The binder covers a surface of [ribosomal protein bS18]-alanine N-acetyltransferase from Desulfomicrobiaceae that takes in the side of a helix, several strands and the neighbouring loops, with aromatic and charged side chains intermixed. All structures and binding outcomes described here are computational predictions, and none comes from an experiment.

Target sequence: MGHRDSWRIVRLREDEAAAVAALEQMVFPSAWSADTYGRFLAQPSSWAAGAVVRELVGFVVGTVLGQEAEIVNLAVHPSWRRRGIGGALVQAALEAWGRSGVVRVMLEVREGNAAALGLYARCGFVPCGRRPRYYTDPVEDALVLIWGEAQQRCG

Starting sequence of the 67-residue minibinder: MIRIRKLSNDTPYKFFVEVEAPNGETVRFIADYDPETDTYQVYVEGRRLKLSPEELLELLRELAEEQ

In silico complex, binder last:
């Protein structure tokens, strides 16, 4: 309970690329460089937010094109998991995107990632497709999830 | 100039693409390859396109030349 009250959601801009890359590197075996995040965050279609205590402890990045958006990556520092941070990040994205006219949001997730599947379901995402062998190391199918009033289908 | 980077290190199929025309304008999009159909799904200029590899190359050439 107290940890949830001690962190806050902030928008992330291009100058936060190094912090995003550093946190991603702690969470995933292969991460984008700070330079790559910088290029991503400089584009008008990019959108990012972070959860901050004293430092960045979680982030969500995505793209927004017209009335559609995609969550590209979501990460929470291992020591800060299961405190509602991931859900708060996703909800912040959905709220901001809804205000800007987005009506459909999509993402891919490993079919075996029960924690992420539960998180997205609680945020209103539903399964709409599957991509065989989409992930590597290990090889695994992706489930495609969709949020929004417009669609029960992928695409 | 065309730059292509993997969008995620967790999949070989999704790419961030930048195309800079000689006039300095840049078009950026995500290309998502489906090996089951040998097609790319591309979301560019507010439209979702499904392209063969040959069609994607032609799109890249057109964007690099028209700008």
């Amino acid at each position: 309970m107290g940890h949830r009250d001690s962190w806050r959601i902030v928008r992330l801009r291009e100058d936060e690329a190094a912090a995003v890359a550093a946190l991603e590197q702690m969470v995933f075996p292969s991460a984008w460089s700070a330079d790559t995040y910088g290029r991503f965050l400089a584009q008008p279609s990019s959108w990012a937010a972070g959860a901050v205590v004293r430092e960045l402890v979680g982030f969500v990045v995505g793209t927004v094109l017209g009335q559609e958006a995609e969550i590209v990556n979501l990460a929470v520092h291992p020591s800060w998991r299961r405190r509602g941070i991931g859900g708060a990040l996703v909800q912040a994205a959905l709220e901001a995107w809804g205000r800007s006219g987005v009506v459909r949001v999509m993402l891919e997730v490993r079919e075996g990632n029960a924690a992420a599947l539960g998180l997205y379901a609680r945020c209103g995402f539903v399964p709409c497709g599957r991509r065989p062998r989409y992930y590597t190391d290990p090889v695994e199918d992706a489930l495609v999830l969709i949020w929004g009033e417009a669609q029960q289908r992928c695409g | 100039m065309i730059r292509i980077r993997k969008l995620s290190n967790d999949t070989p199929y999704k790419f961030f693409v930048e195309v800079e025309a000689p006039n300095g304008e840049t078009v950026r999009f995500i290309a998502d390859y489906d090996p089951e159909t040998d097609t790319y799904q591309v979301y560019v200029e507010g439209r979702r396109l499904k392209l063969s590899p040959e069609e994607l190359l032609e799109l890249l050439r057109e964007l690099a030349e028209e700008q």

Each candidate is made from, and compared with, the best design so far, called the reference.

The first candidate carries S8P/N9H/P12R in the binder loop after strand 1, and its predicted affinity rises sharply. Binder S8 has no steady partner, whereas P8 rests against target N73. H9 gives up a hydrogen bond to the backbone of target S30 but reaches target F28. R12 keeps the contact with target T136 and adds hydrogen bonds to the backbone of target R133 and Y134. Proline has no amide hydrogen, so replacing it plausibly allows the backbone pairing with Y134. The replacements are not tested separately, and all three pass into the new reference.

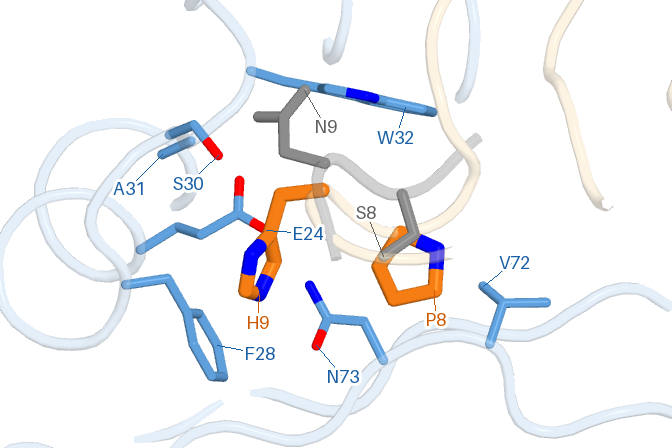
Binder N9H and S8P near target F28, S30, W32 and N73, with old side chains in gray, new ones in orange and target residues in blue. In every panel, a dashed line is a polar contact in that particular model; the description keeps to bonds found in a majority of the models.

With F16W/R47V, predicted binding is greatly reduced. On binder strand 2, F16 lies against target W32, T36, F40 and Q43. The larger tryptophan loses T36, and binder L7 parts from target F40 and V72. Binder R47 only grazes target L65, and valine has no steady contact. Crowding around position 16 is a possible cause, though the pair cannot be separated.

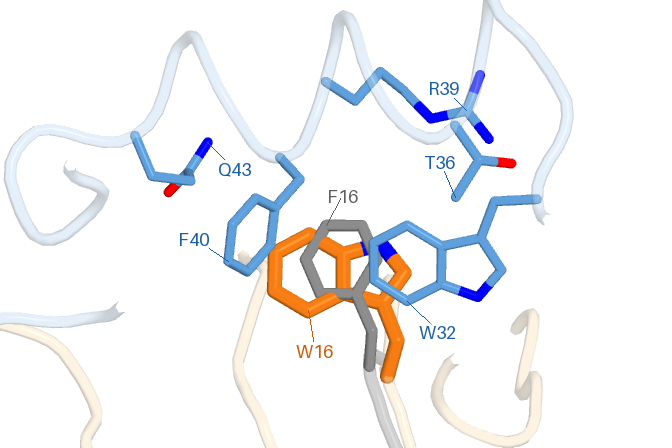
Binder F16W beside target W32, T36, F40 and Q43.

R12Q/Y13F/R28E is expected to hurt considerably. Binder Q12 retains the hydrogen bonds to the target backbone but lacks arginine's packing against target Y134 and T136, while binder F13 still meets Y134. On binder strand 3, E28 hydrogen-bonds to target Q43 and leaves target R39. Lost packing may outweigh any relief of repulsion between the arginines.

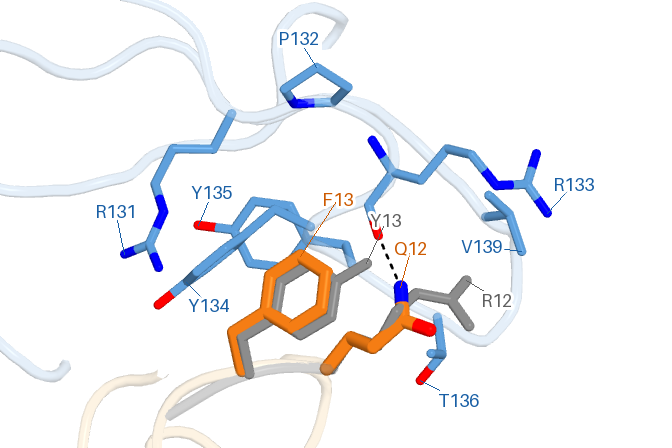
Binder R12Q and Y13F beside target R133, Y134 and T136.

For R3Q/D32L, predicted affinity falls steeply. Binder R3 sits near the like-charged target R39, and binder D32 near target E108, but D32 also forms a salt bridge with target R131 that leucine cannot make. The binder shifts, bringing its Q3 to target L65 and its L32 to target Y134, while its L7 loses its hydrophobic packing. The original residues may help to position the binder despite the nearby like charges.

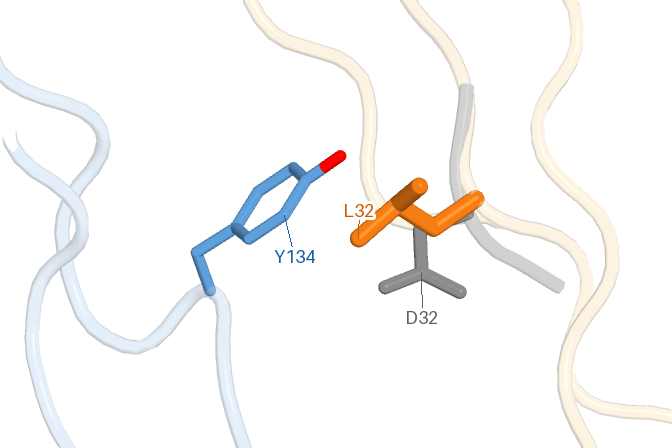
Binder D32L near target Y134, with the old binder superimposed on the new pose.

E45D leaves predicted binding essentially unchanged and is not adopted. Neither acid at this binder loop position makes lasting contact with the target, which probably explains the indifference to side-chain length.

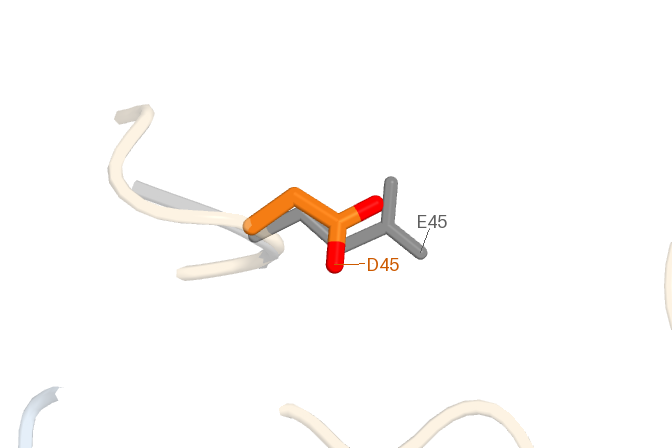
Binder E45D, with no target residue near enough to be drawn.

Y13N/F16L/R28I brings a large fall in predicted affinity. Binder N13 adds a hydrogen bond to the backbone of target Y134, and binder I28 keeps contact with target R39 and Q43. Binder L16, however, holds only target W32 and F40, letting go of T36 and Q43. Leucine may fill this site less well than phenylalanine, although the other replacements could contribute.

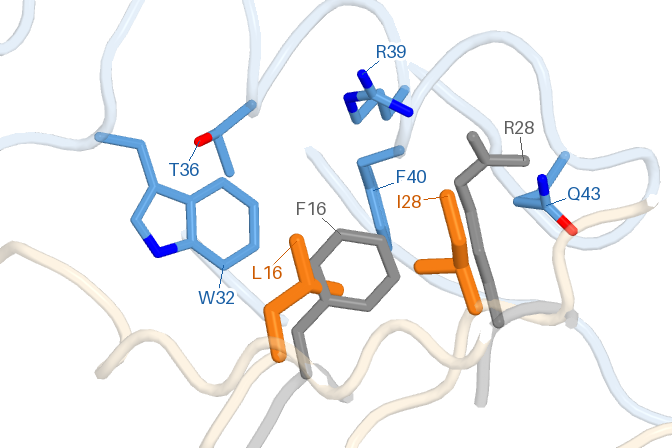
Binder F16L and R28I facing target W32, R39, F40 and Q43.

The single replacement E18A is expected to hurt severely. In the reference, E18 on binder strand 2 lies against target R39 and forms a salt bridge with it. Alanine has neither the reach nor the charge, and the candidate cannot be placed reliably on the target, suggesting that this pair is an anchor.

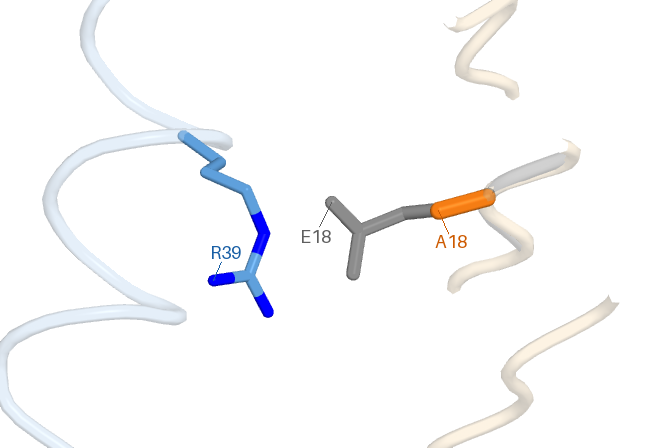
Binder E18A near target R39, with the candidate superimposed on the reference pose.

Predicted binding of F16M/R28Y is much reduced. Binder M16 keeps only target F40 among the partners of F16, and binder Y28 touches target Q43 but not R39. Binder L7 also withdraws from target F40 and V72. A flexible methionine may be a poor substitute for a flat ring, but its effect is not isolated.

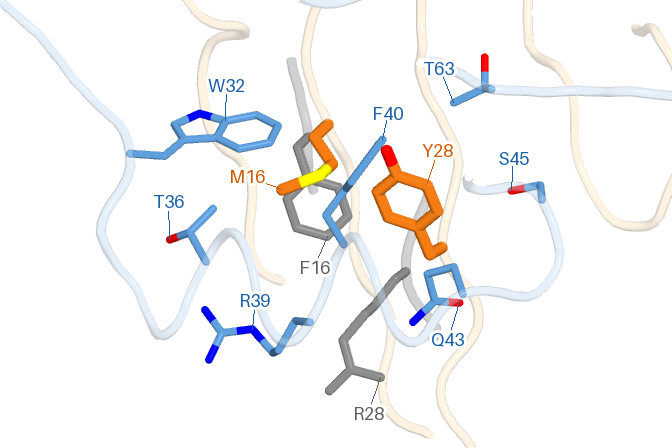
Binder F16M and R28Y with target W32, R39, F40 and Q43.

With L7W/R28Y, predicted binding is improved, and this candidate becomes the reference. Binder L7 contacts target W32, F40 and V72; tryptophan keeps the latter two and hydrogen-bonds to target E70. An indole seems suited to this hydrophobic patch with an acidic edge, since it offers both a broad ring and an NH donor. Binder Y28, now accompanied by F16, lies against target R39 and Q43 and hydrogen-bonds to R39 where there was a like-charge encounter. Either replacement, or both, may account for the gain.

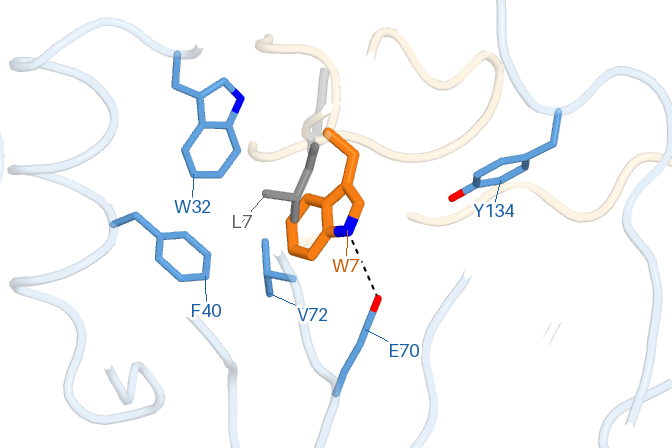
Binder L7W among target W32, F40, E70 and V72.

Predicted affinity rises with T11S, which is carried forward. In the binder loop, T11 leans on target Y134 and Y135, whereas serine contacts only Y134 and forms a hydrogen bond with it. Removing the methyl group may let the hydroxyl find a better orientation.

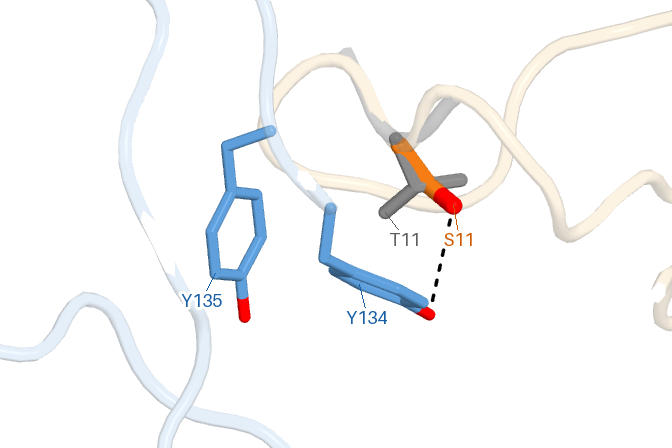
Binder T11S beside target Y134 and Y135.

H9Q makes little difference to predicted binding, so the reference keeps histidine. Glutamine preserves the packing against target F28 and Y135 and the hydrogen bond to target N73, losing only a backbone-mediated bond to target R110. Either polar side chain apparently serves here.

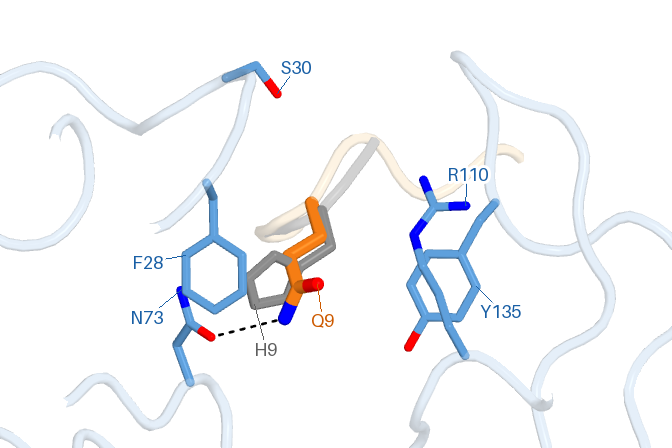
Binder H9Q among target F28, N73, R110 and Y135.

R5W is expected to help and enters the reference. On binder strand 1, R5 forms a salt bridge with target D35 but lies close to the positive target R39. Tryptophan gives up the salt bridge, maintains packing and hydrogen bonding with target T36, and settles against R39. Exchanging charge repulsion for a ring against the arginine probably repays the loss.

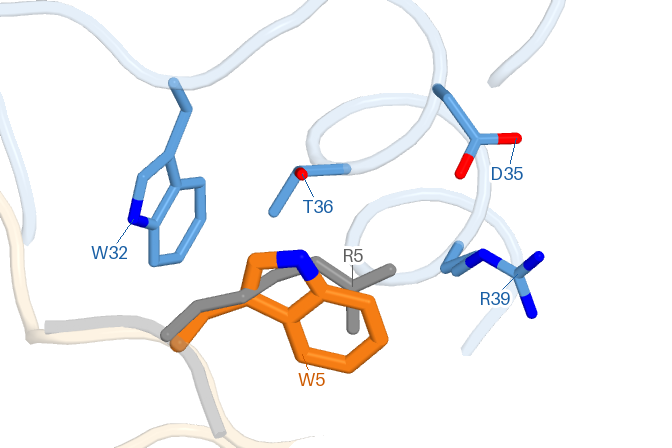
Binder R5W alongside target D35, T36 and R39.

In K6P/W7L/F16W, predicted affinity falls far below that of the reference. Binder P6 preserves the backbone hydrogen bond to target W32. Binder L7 touches W32 but lacks the contacts of W7 with target F40, E70 and V72, while binder W16 leaves target R39 for Q43 and T63. The changes at positions 7 and 16 are the likelier causes, though neither is isolated.

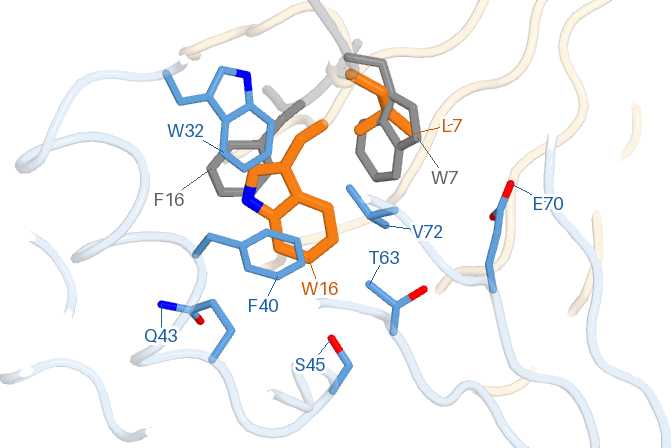
Binder F16W and W7L near target W32, F40, E70 and V72.

P8E/K14E/Y33S strongly reduces predicted binding, and no dependable bound arrangement emerges. In the reference, binder P8 nestles against target W32, V72 and N73, binder K14 forms salt bridges with target E70 and E108, and binder Y33 makes a backbone hydrogen bond to target R131. Reversing the charge at position 14 would set an acid against two others, a plausible but unproven cause.

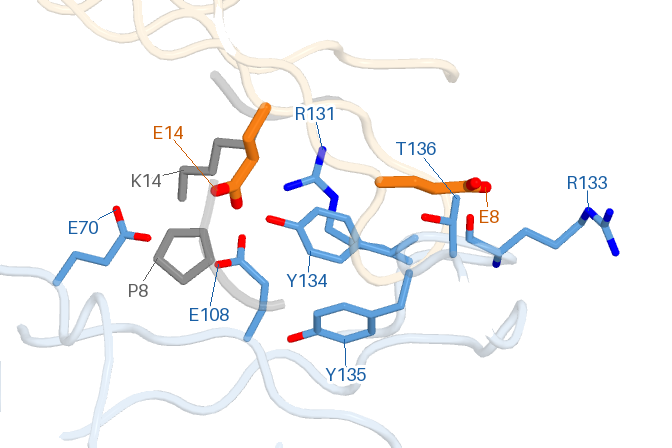
Binder K14E and P8E superimposed on the reference pose, with target E70, E108 and R131.

F16I lowers predicted affinity by a wide margin. Isoleucine still meets target W32 and F40 but no longer target R39, and binder W7 loses both its contact with F40 and its hydrogen bond to target E70. This candidate isolates position 16 and suggests that hydrophobicity alone is insufficient. A need for the size and shape of a phenyl ring would also fit the tryptophan, leucine and methionine candidates.

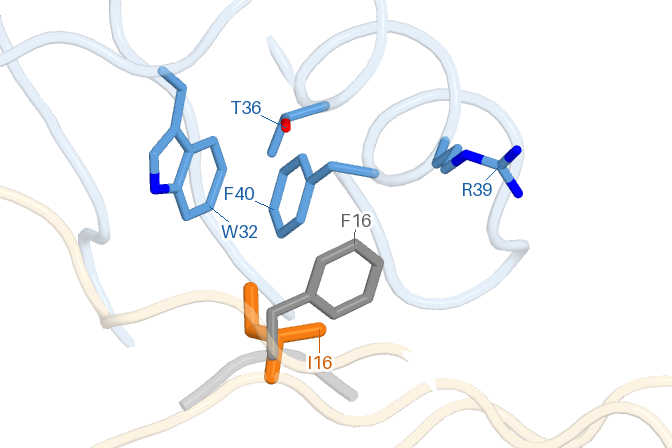
Binder F16I facing target W32, T36, R39 and F40.

Predicted binding is about the same with Y43A, which is not retained. Y43 on binder strand 4 rests on target L65, which alanine scarcely reaches, so this contact appears to contribute little.

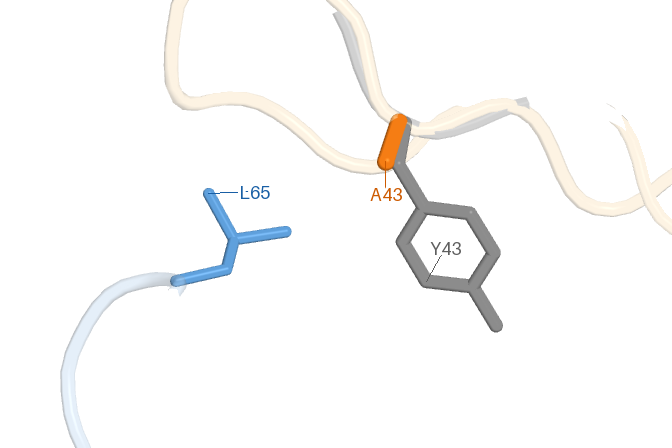
Binder Y43A next to target L65.

P8L is expected to hurt substantially. Leucine keeps proline's contacts with target W32 and V72 but loses N73, and the hydrogen bonds from binder W5 to target T36 and from binder W7 to target E70 disappear. The proline ring may hold the loop in a shape that positions both tryptophans.

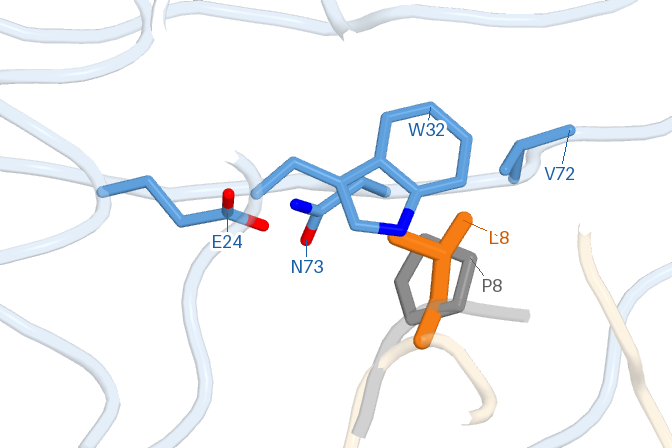
Binder P8L near target E24, W32, V72 and N73.

The best design overall carries R5W/L7W/S8P/N9H/T11S/P12R/R28Y. Its interface is modelled with confidence, and its predicted binding is greatly improved over the start.

Final sequence: MIRIWKWPHDSRYKFFVEVEAPNGETVYFIADYDPETDTYQVYVEGRRLKLSPEELLELLRELAEEQ

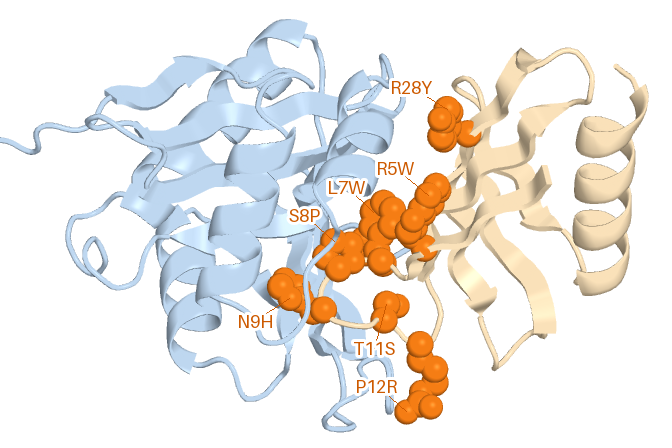
The final complex, with the target in pale blue, the binder in pale orange and side chains that differ from the start as orange spheres.

Against this target, the predictions favor a closely fitted hydrophobic centre, with binder W7, P8 and F16 covering target W32, F40 and V72, and W7 also bonding to target E70. Around target R39 they favor an acid at binder position 18 and aromatic rings in place of arginine at 5 and, less certainly, 28. In the binder loop, the preferred set is histidine or glutamine at 9, serine at 11 to bond with target Y134, and arginine at 12 along target R133 to T136. Binder K14, facing target E70 and E108, and binder D32, facing target R131, appear worth keeping. The evidence for binder positions 7, 12, 14, 28 and 32 comes only from combined replacements, while positions 43 and 45 tolerate the changes tried. The predictions argue against replacing binder F16 or P8 merely with another hydrophobic residue, and against removing the acid that pairs with target R39.